The target was RlmB, a 23S rRNA (guanosine(2251)-2'-O)-methyltransferase from Flavobacteriales.

Target sequence: MLKQLNVYGIRPVLELLNSDKEIDTIFLQKDIKSNWCDEITKHSKEHGIALKRVPKHKLNRLTKKIHQGVIAITSHIKYQHFENLLNATFEKGEFPLFLLLDRITDVRNFGSICRSAETMGAHGIIIPNKESAQINEIAIKASSGAINNINICRSNNLEKTIILAKNSGLSVIACTEKSEKNIYDINFQKPSIIVIGSEKNGISTKIISLCDEIGKIPVFGKTTSLNASVAAGIILYEQNRQTLINLKTS

Starting minibinder: MITKEEFREEAREAFEEFRKFVRKARSASGEERERLFKRLDEKRIEMYEKYIELARAYLESLRQ

Modelled complex:
């Protein structure tokens, strides 16, 4: 696990961008227009780094030091490249299993999902650059450290990532309370991405339109929805149950 | 009867055949590219079916 650092100021952030350190997030003051803003924005887009344009007062809450309109936060983890990871998985003769998180922003839910995915043998988790949980000490604690053992991939466009996966042989499976089909009637015996959506907003319409299978977890109580991390655990178990759990060990 | 190692190797080969087909389709042009991409779903299903067959054979080997 890498040490997370806060880097403040134009020159220190530019030097960080030229280093080998992983960058989790860059906060950029929204009202500044300068060549260095354009350089940072271009670099962030090229490398899939989350860039957030924020008002000055939000930067002032992050540090008492002079930030000159920019703060970068290094990552606790080294992010992986999805296509490279997928290819390596196939080359080992392993049955690819990935989670894709659409609008999971709660850090405790994210950590718990990482824990379930790692223990159940998923090969990686795909998160978007926006509307995702910050990977911080709370997320790491909630994962019981499993974040260090599972591959986490960033995507600047979840739709394009899904299309790449489908063209590579993966089936895209979503869980939503609004499906008429039960999750246990979905065939998980194929290389898969399992899509997990937010508890409040579910899975975005565009991502649903790309899914090959959509199912629900049947519930029988007065409470009609499950915590997102619990739902992920149930789906991962059903996938393991169908795909012969011994096939995931190496 | 197949071992875990034999299962993994045959699975890897099935996956590689599909990946070779995808690479061929991506590198082709004109009518050949269109024809190959039209068959992509068929090739995916062939890969799935081979994998399932191998998995069942391996599980049966564990029962013995």
């Amino acid at each position: 696990m890498l040490k997370q650092l806060n880097v403040y100021g134009i020159r220190p952030v530019l030097e960080l961008l030229n280093s080998d350190k992983e960058i989790d997030t860059i906060f950029l003051q929204k009202d500044i227009k300068s060549n260095w803003c354009d350089e940072i924005t271009k670099h962030s887009k090229e490398h899939g780094i989350a860039l957030k344009r924020v008002p000055k007062h939000k930067l002032n809450r992050l540090t008492k030091k002079i930030h000159q309109g920019v703060i970068a936060i290094t990552s606790h983890i080294k992010y992986q490249h999805f296509e490279n990871l997928l290819n390596a998985t196939f080359e080992k003769g392993e049955f690819p299993l990935f989670l894709l998180l659409d609008r999971i922003t709660d850090v405790r839910n994210f950590g718990s999902i990482c824990r379930s995915a790692e223990t159940m043998g998923a090969h990686g988790i795909i998160i978007p650059n926006k509307e995702s949980a910050q990977i911080n000490e709370i997320a790491i604690k909630a994962s019981s450290g499993a974040i260090n053992n599972i591959n986490i991939c960033r995507s600047n466009n979840l739709e394009k990532t899904i299309i790449l996966a489908k063209n590579s042989g993966l089936s895209v499976i979503a869980c939503t309370e609004k499906s008429e089909k039960n999750i246990y009637d979905i065939n998980f015996q194929k290389p898969s991405i399992i899509v997990i959506g937010s508890e409040k907003n579910g899975i975005s319409t565009k991502i649903i339109s790309l899914c090959d299978e959509i199912g629900k977890i049947p519930v029988f109580g007065k409470t009609t929805s499950l915590n997102a991390s619990v739902a992920a655990g149930i789906i991962l178990y059903e996938q393991n149950r169908q795909t012969l759990i011994n096939l995931k060990t190496s | 009867m197949i071992t875990k190692e034999e299962f993994r190797e045959e699975a890897r080969e099935a996956f590689e055949e599909f990946r070779k087909f995808v690479r061929k389709a991506r590198s082709a042009s004109g009518e050949e590219r269109e024809r190959l991409f039209k068959r992509l779903d068929e090739k995916r299903i062939e890969m799935y079916e081979k994998y399932i067959e191998l998995a069942r054979a391996y599980l049966e080997s564990l029962r013995q």

Every structure and effect described here was predicted by computer, and none was confirmed by experiment.

In the first round, binding with R19P was predicted to worsen relative to the parent sequence, meaning the best design so far. Arg19, on the binder's first helix, had rested against target Phe90 and formed a salt bridge with target Glu91. The variant could not be placed reliably on the target, so its contacts were unknown. Proline lacks both the positive charge and the backbone amide hydrogen that a helix uses, and either loss could have mattered.

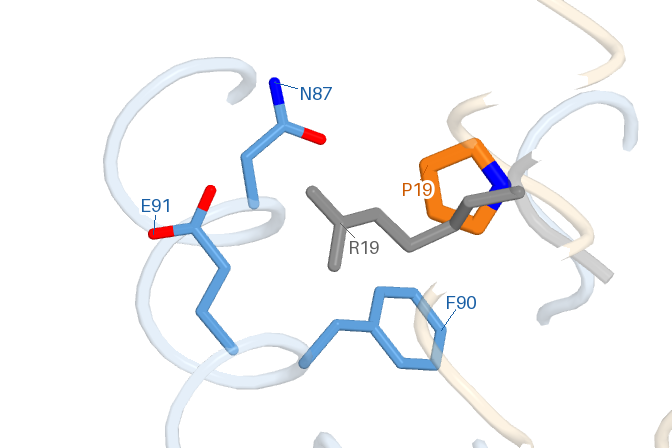
R19P beside target Asn87, Phe90 and Glu91, with the old side chain gray, the new one orange and target residues blue. In every panel, a dashed line is a polar contact in that particular model; some don't hold up in repeat predictions, and the text doesn't count them.

Where F18H was made, the binder's predicted affinity slipped. Phe18, also on the first helix, had lain against target Ser168 and Gly169, while the histidine variant had no dependable docking. Glycine leaves its backbone exposed, and a broad nonpolar ring may have covered that surface better than a smaller, polar one.

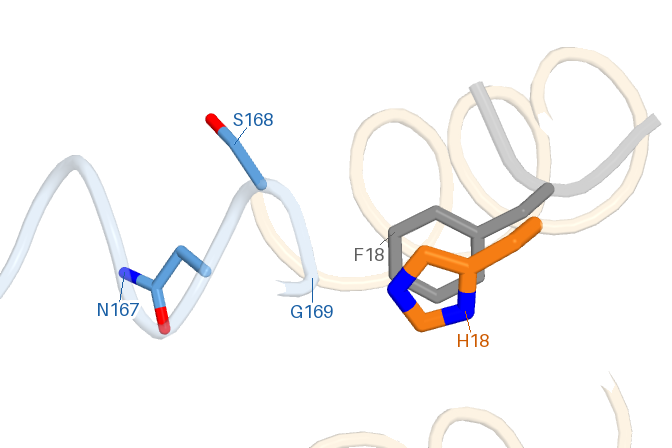
F18H beside target Asn167, Ser168 and Gly169.

Owing to R19D, the modelled complex weakened. No trustworthy arrangement emerged, but the mutation put a negative charge where the binder's arginine had paired with target Glu91. Since proline had also removed that pairing, the lost salt bridge was a plausible common cause.

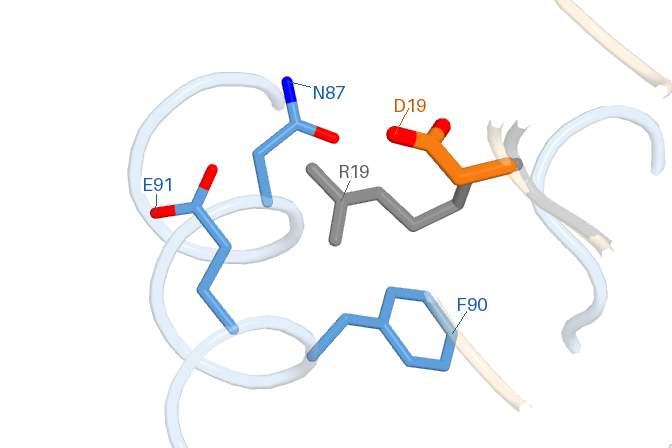
R19D, overlaid on the parent's pose, near target Asn87, Phe90 and Glu91.

Given R12L, R19N, I52S and L59I, the variant was expected to fall short of the parent sequence in binding. Binder Arg12 and Arg19 had both contacted target Glu91. On the second helix, Ile52 had met target Gln189, and Leu59 had only grazed target Leu244. Removing two arginines near a glutamate may have hurt, but with four mutations and an uncertain placement, none could be singled out.

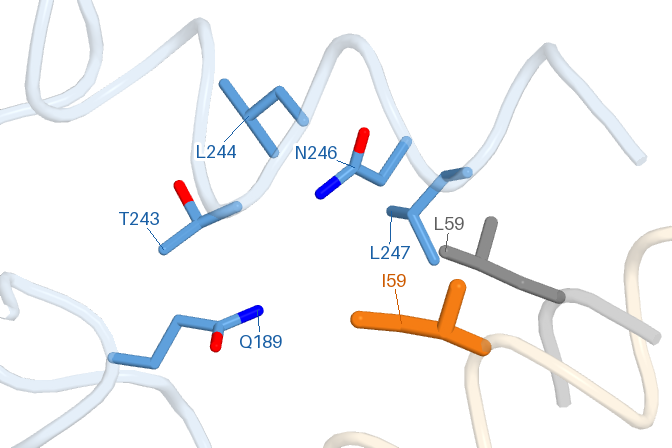
L59I near target Gln189, Leu244 and Leu247.

Predicted binding of the target after R12W deteriorated. The binder's flexible, positive Arg12 had leaned on target Glu91, and a bulky, neutral indole probably suited that acidic neighbour less well. Where the tryptophan would sit remained unresolved.

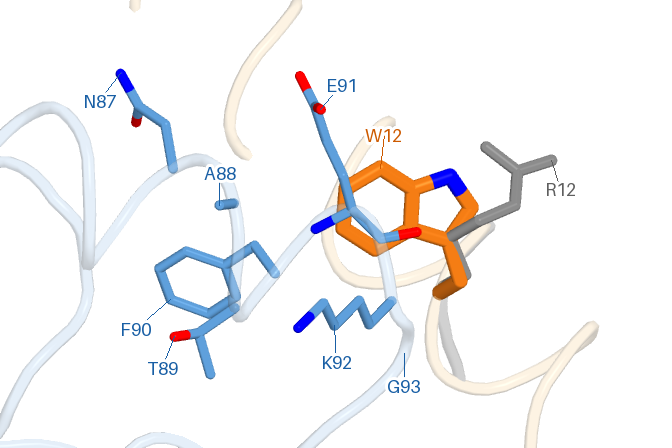
R12W, overlaid on the parent's pose, near target Phe90, Glu91, Lys92 and Gly93.

The next round tested R8N, and the verdict was a predicted loss. From the first helix, Arg8 had formed a salt bridge with target Glu94 and a hydrogen bond to the backbone of target Thr249. The variant gave no reliable contacts, but a short, uncharged asparagine was unlikely to maintain both links.

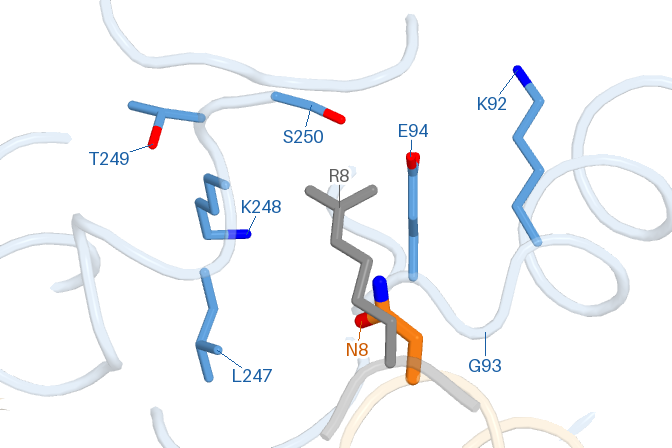
R8N near target Gly93, Glu94 and Thr249.

Binding with K4L, L40F, R44L and Y48L was predicted to worsen. Binder Lys4, Arg44 and Tyr48 had hydrogen-bonded to the target backbone at Thr249, Leu170 and Gly169 respectively, while binder Leu40 had scarcely reached target Asn167. Leucine side chains cannot make such bonds, which offered one explanation, although the variant's position was too uncertain to check it. The starting design remained the parent sequence.

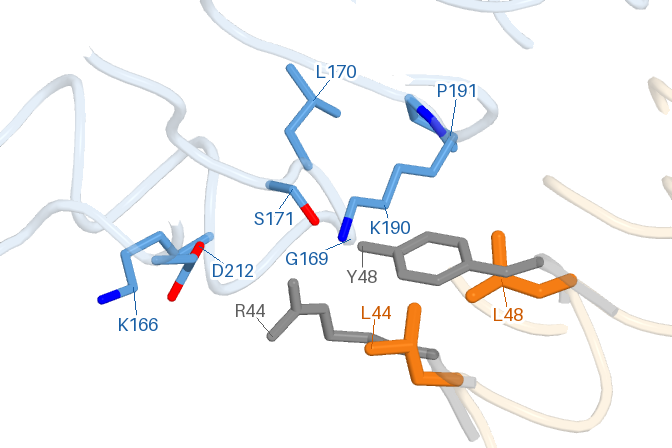
R44L and Y48L near target Gly169, Leu170, Lys190 and Pro191.

Where F15H was made, predicted affinity climbed sharply. Phe15, on the first helix, had pressed against target Phe90, Gly93 and Glu94. His15 kept the Phe90 contact and added a hydrogen bond to the backbone of target Ser168, suggesting that this site suited a ring able to both pack and bond.

The whole binder also shifted, which may have supplied part of the gain. Its Lys4 gained a hydrogen bond to the backbone of target Asn246 and contact with target Leu247, its Phe7 reached target Phe95, and its Arg19 left target Phe90. F15H was carried forward in the new parent sequence.

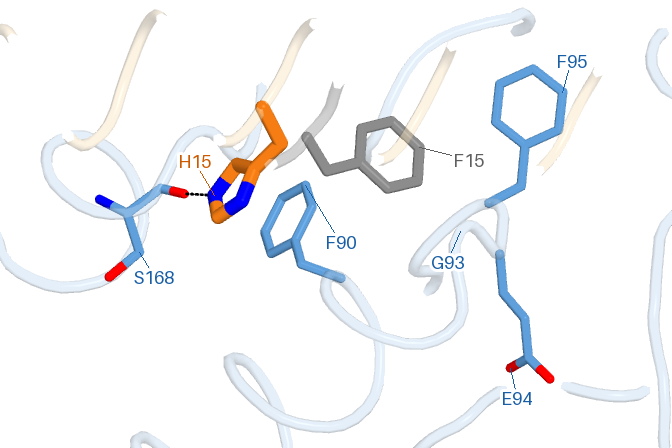
F15H among target Phe90, Gly93, Glu94, Phe95 and Ser168.

Owing to F18A, the modelled complex weakened greatly. In the new parent, binder Phe18 had covered target Asn167, Ser168 and Gly169. The variant found no convincing placement, consistent with alanine's lone methyl group being too small to cover that stretch.

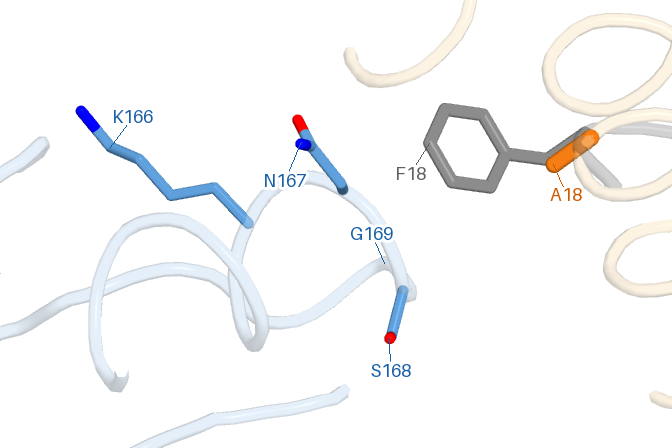
F18A, overlaid on the parent's pose, near target Asn167, Ser168 and Gly169.

Given F18L, the variant was expected to fall far short of the parent sequence in binding. Of the ring's former partners, Leu18 kept only target Gly169. The binder moved, bringing its Arg19 against target Ser168 and its Val22 and Arg26 to target Asn167, but giving up the contacts that its Lys4 and Phe7 had gained with F15H. Hydrophobicity alone seemed insufficient at position 18. Together with the histidine and alanine results, this pointed to a need for a broad, flat, nonpolar face.

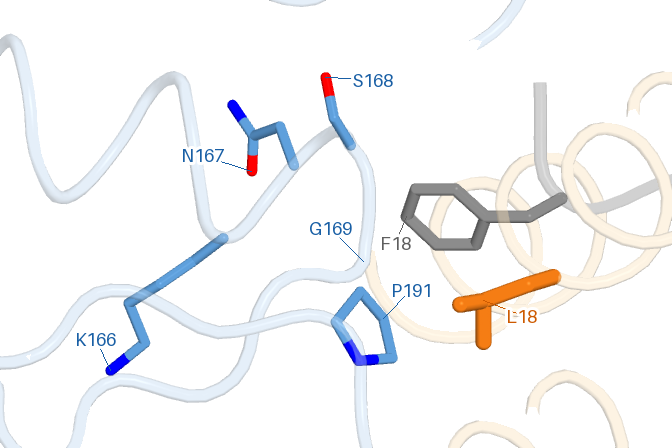
F18L near target Asn167, Ser168, Gly169 and Pro191.

After R8Y, F18T, R44Y and Y51L, predicted binding deteriorated severely, and the new contacts could not be established. Binder Arg8 had touched target Gly93, and binder Tyr51 target Pro191. Binder Arg44, although close to the like charge of target Lys166, had bonded to the backbone of target Leu170 and formed a salt bridge with target Asp212. Losing the binder's Phe18 ring could have been enough, but the mutations were not separated.

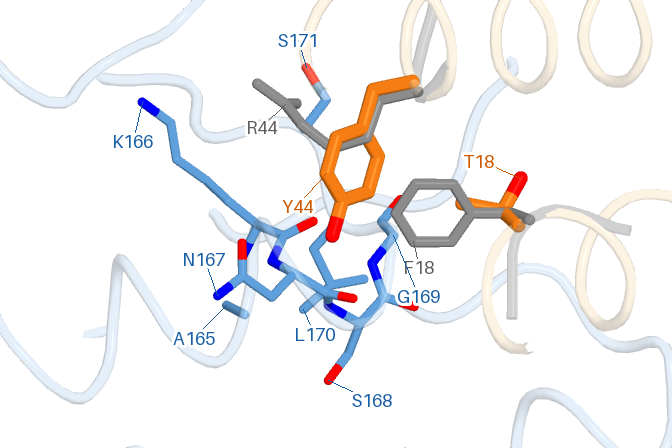
R44Y and F18T, overlaid on the parent's pose, near target Lys166, Ser168, Gly169 and Leu170.

Another round combined R12N, F18Y, R44H and Y58V, and the verdict was a large predicted loss. Binder Arg12 had contacted target Glu91, and binder Tyr58 target Leu247, and both were shortened. Tyrosine kept a ring at position 18 but added a hydroxyl, while histidine at 44 was unlikely to preserve the salt bridge to target Asp212. Without a credible docking or single mutations, the cause stayed open.

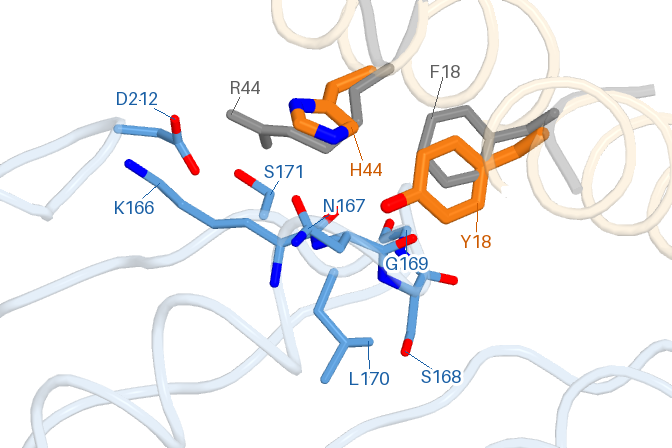
R44H and F18Y, overlaid on the parent's pose, near target Lys166, Gly169, Leu170 and Asp212.

Binding with R8K was predicted to hold. Binder Lys8 touched target Gly93 just as Arg8 had. Arginine's original bonds to target Glu94 and Thr249 were already absent in this parent, so another long, positive side chain apparently had little to replace. The mutation was not kept.

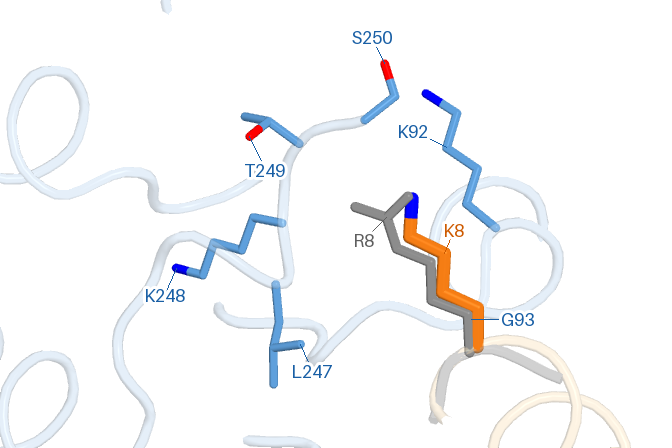
R8K near target Lys92, Gly93 and Thr249.

Where A11V, L40I, Y48H and A55L were made together, predicted affinity climbed. Val11 on the first helix kept alanine's contact with target Gly93, Leu55 on the second kept the one with target Gln189, and both now reached target Phe95. Binder His48 retained tyrosine's hydrogen bond to the backbone of target Gly169 and its packing against target Ser171 and Lys190, but lost its other contacts, including backbone bonds to target Leu170 and Ser171. Binder Ile40, like leucine, merely brushed target Asn167.

Elsewhere, binder Met47 gained contact with target Pro191, and binder Lys4 left target Leu247. Fuller nonpolar packing around target Phe95 was a plausible source of the gain, though no mutation was tested alone. All four entered the parent sequence.

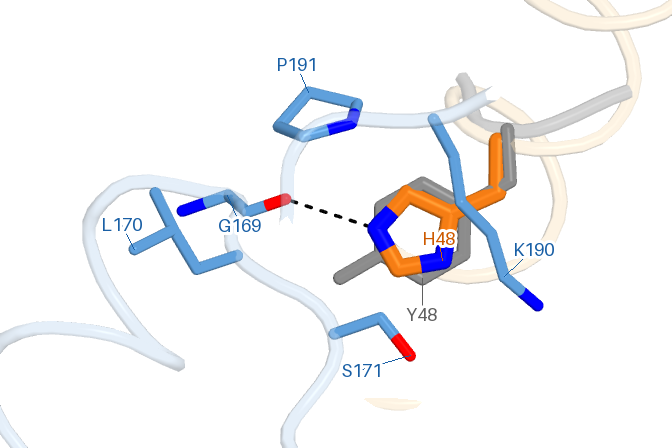
Y48H among target Gly169, Leu170, Ser171, Lys190 and Pro191.

Owing to F7A, E34K, H48W and L59R, the modelled complex weakened. Binder Phe7 had lain against target Phe95 and Leu247, whereas Ala7 made no lasting contact, and position 34 made none before or after. Binder Trp48 kept histidine's contacts and added target Leu170 and Asp212, while binder Arg59 hydrogen-bonded to target Gln189 and the backbone of target Gln242. However, binder Val11 lost target Phe95, and binder Met47 lost target Pro191. The added contacts apparently could not compensate for the thinner hydrophobic packing, and the variant was dropped.

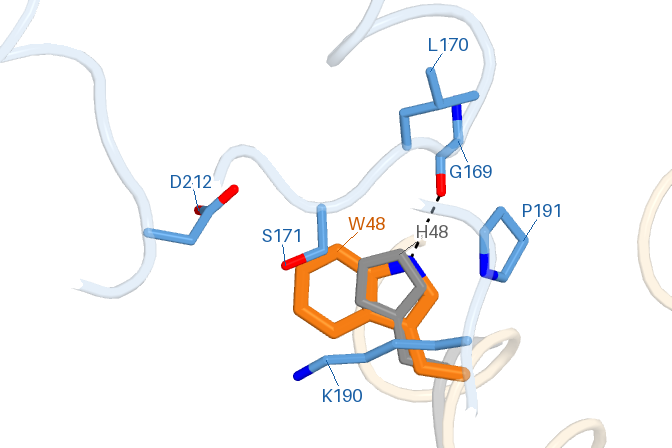
H48W near target Gly169, Leu170, Ser171, Lys190 and Asp212.

Given F7M, R8T, I52Y and L55N, the variant was expected to roughly equal the parent sequence in binding. Binder Met7 kept target Phe95 but not Leu247, binder Thr8 still touched target Gly93, and binder Asn55 still met target Phe95 and Gln189. Binder Tyr52 retained contact with target Asn187 and Gln189 and added a backbone-to-backbone hydrogen bond with the latter. Binder Arg12 gained target Lys92, but binder Lys4 lost its bond to target Thr249 and binder Met47 left target Pro191. Gains and losses may have cancelled, and the parent sequence stood.

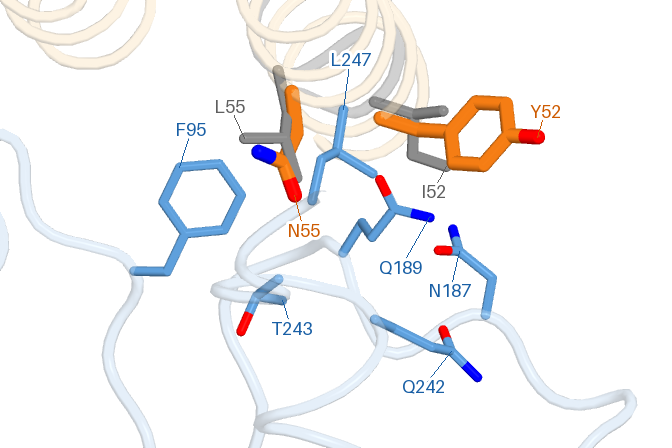
L55N and I52Y near target Phe95, Asn187 and Gln189.

The best design carried A11V, F15H, L40I, Y48H and A55L, and was predicted to bind far better than the starting one.

Final sequence: MITKEEFREEVREAHEEFRKFVRKARSASGEERERLFKRIDEKRIEMHEKYIELLRAYLESLRQ

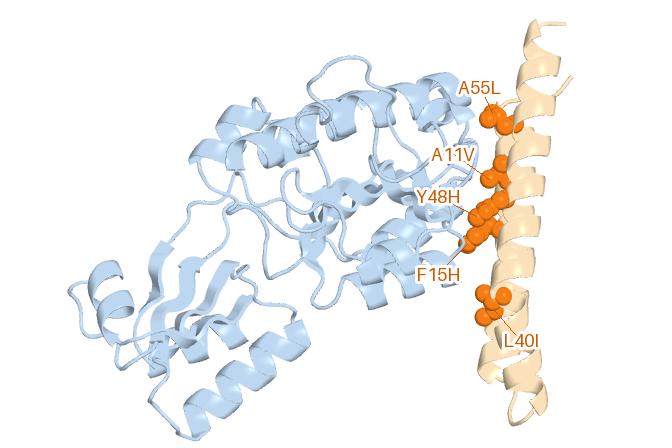
The final complex, with the target pale blue, the binder pale orange and side chains that differ from the start as orange spheres.

Overall, the predictions favored a binder that combined nonpolar packing with hydrogen bonds to the target backbone from Ser168 to Leu170. The clearest preferences were histidine at binder position 15, which both packed and bonded, and phenylalanine at 18. Binder Arg44 and His48 supplied further backbone bonds, with Arg44 also pairing with target Asp212. Around target Phe95, the favored design placed Phe7, Val11, Tyr51 and Leu55, while its Met47 covered target Pro191 and its Ile52 met target Gln189. Support for these other positions came only from contacts and combined mutations, and methionine at 7, tyrosine at 52 and asparagine at 55 were tolerated in one combination.

The predictions disfavored smaller or more polar side chains at binder position 18, tryptophan in place of Arg12, and combinations that cut position 7 to alanine or removed the hydrogen-bonding side chains at 44 and 48. In the starting design they also disfavored proline or aspartate at 19 and asparagine at 8, each of which replaced an arginine paired with a target glutamate.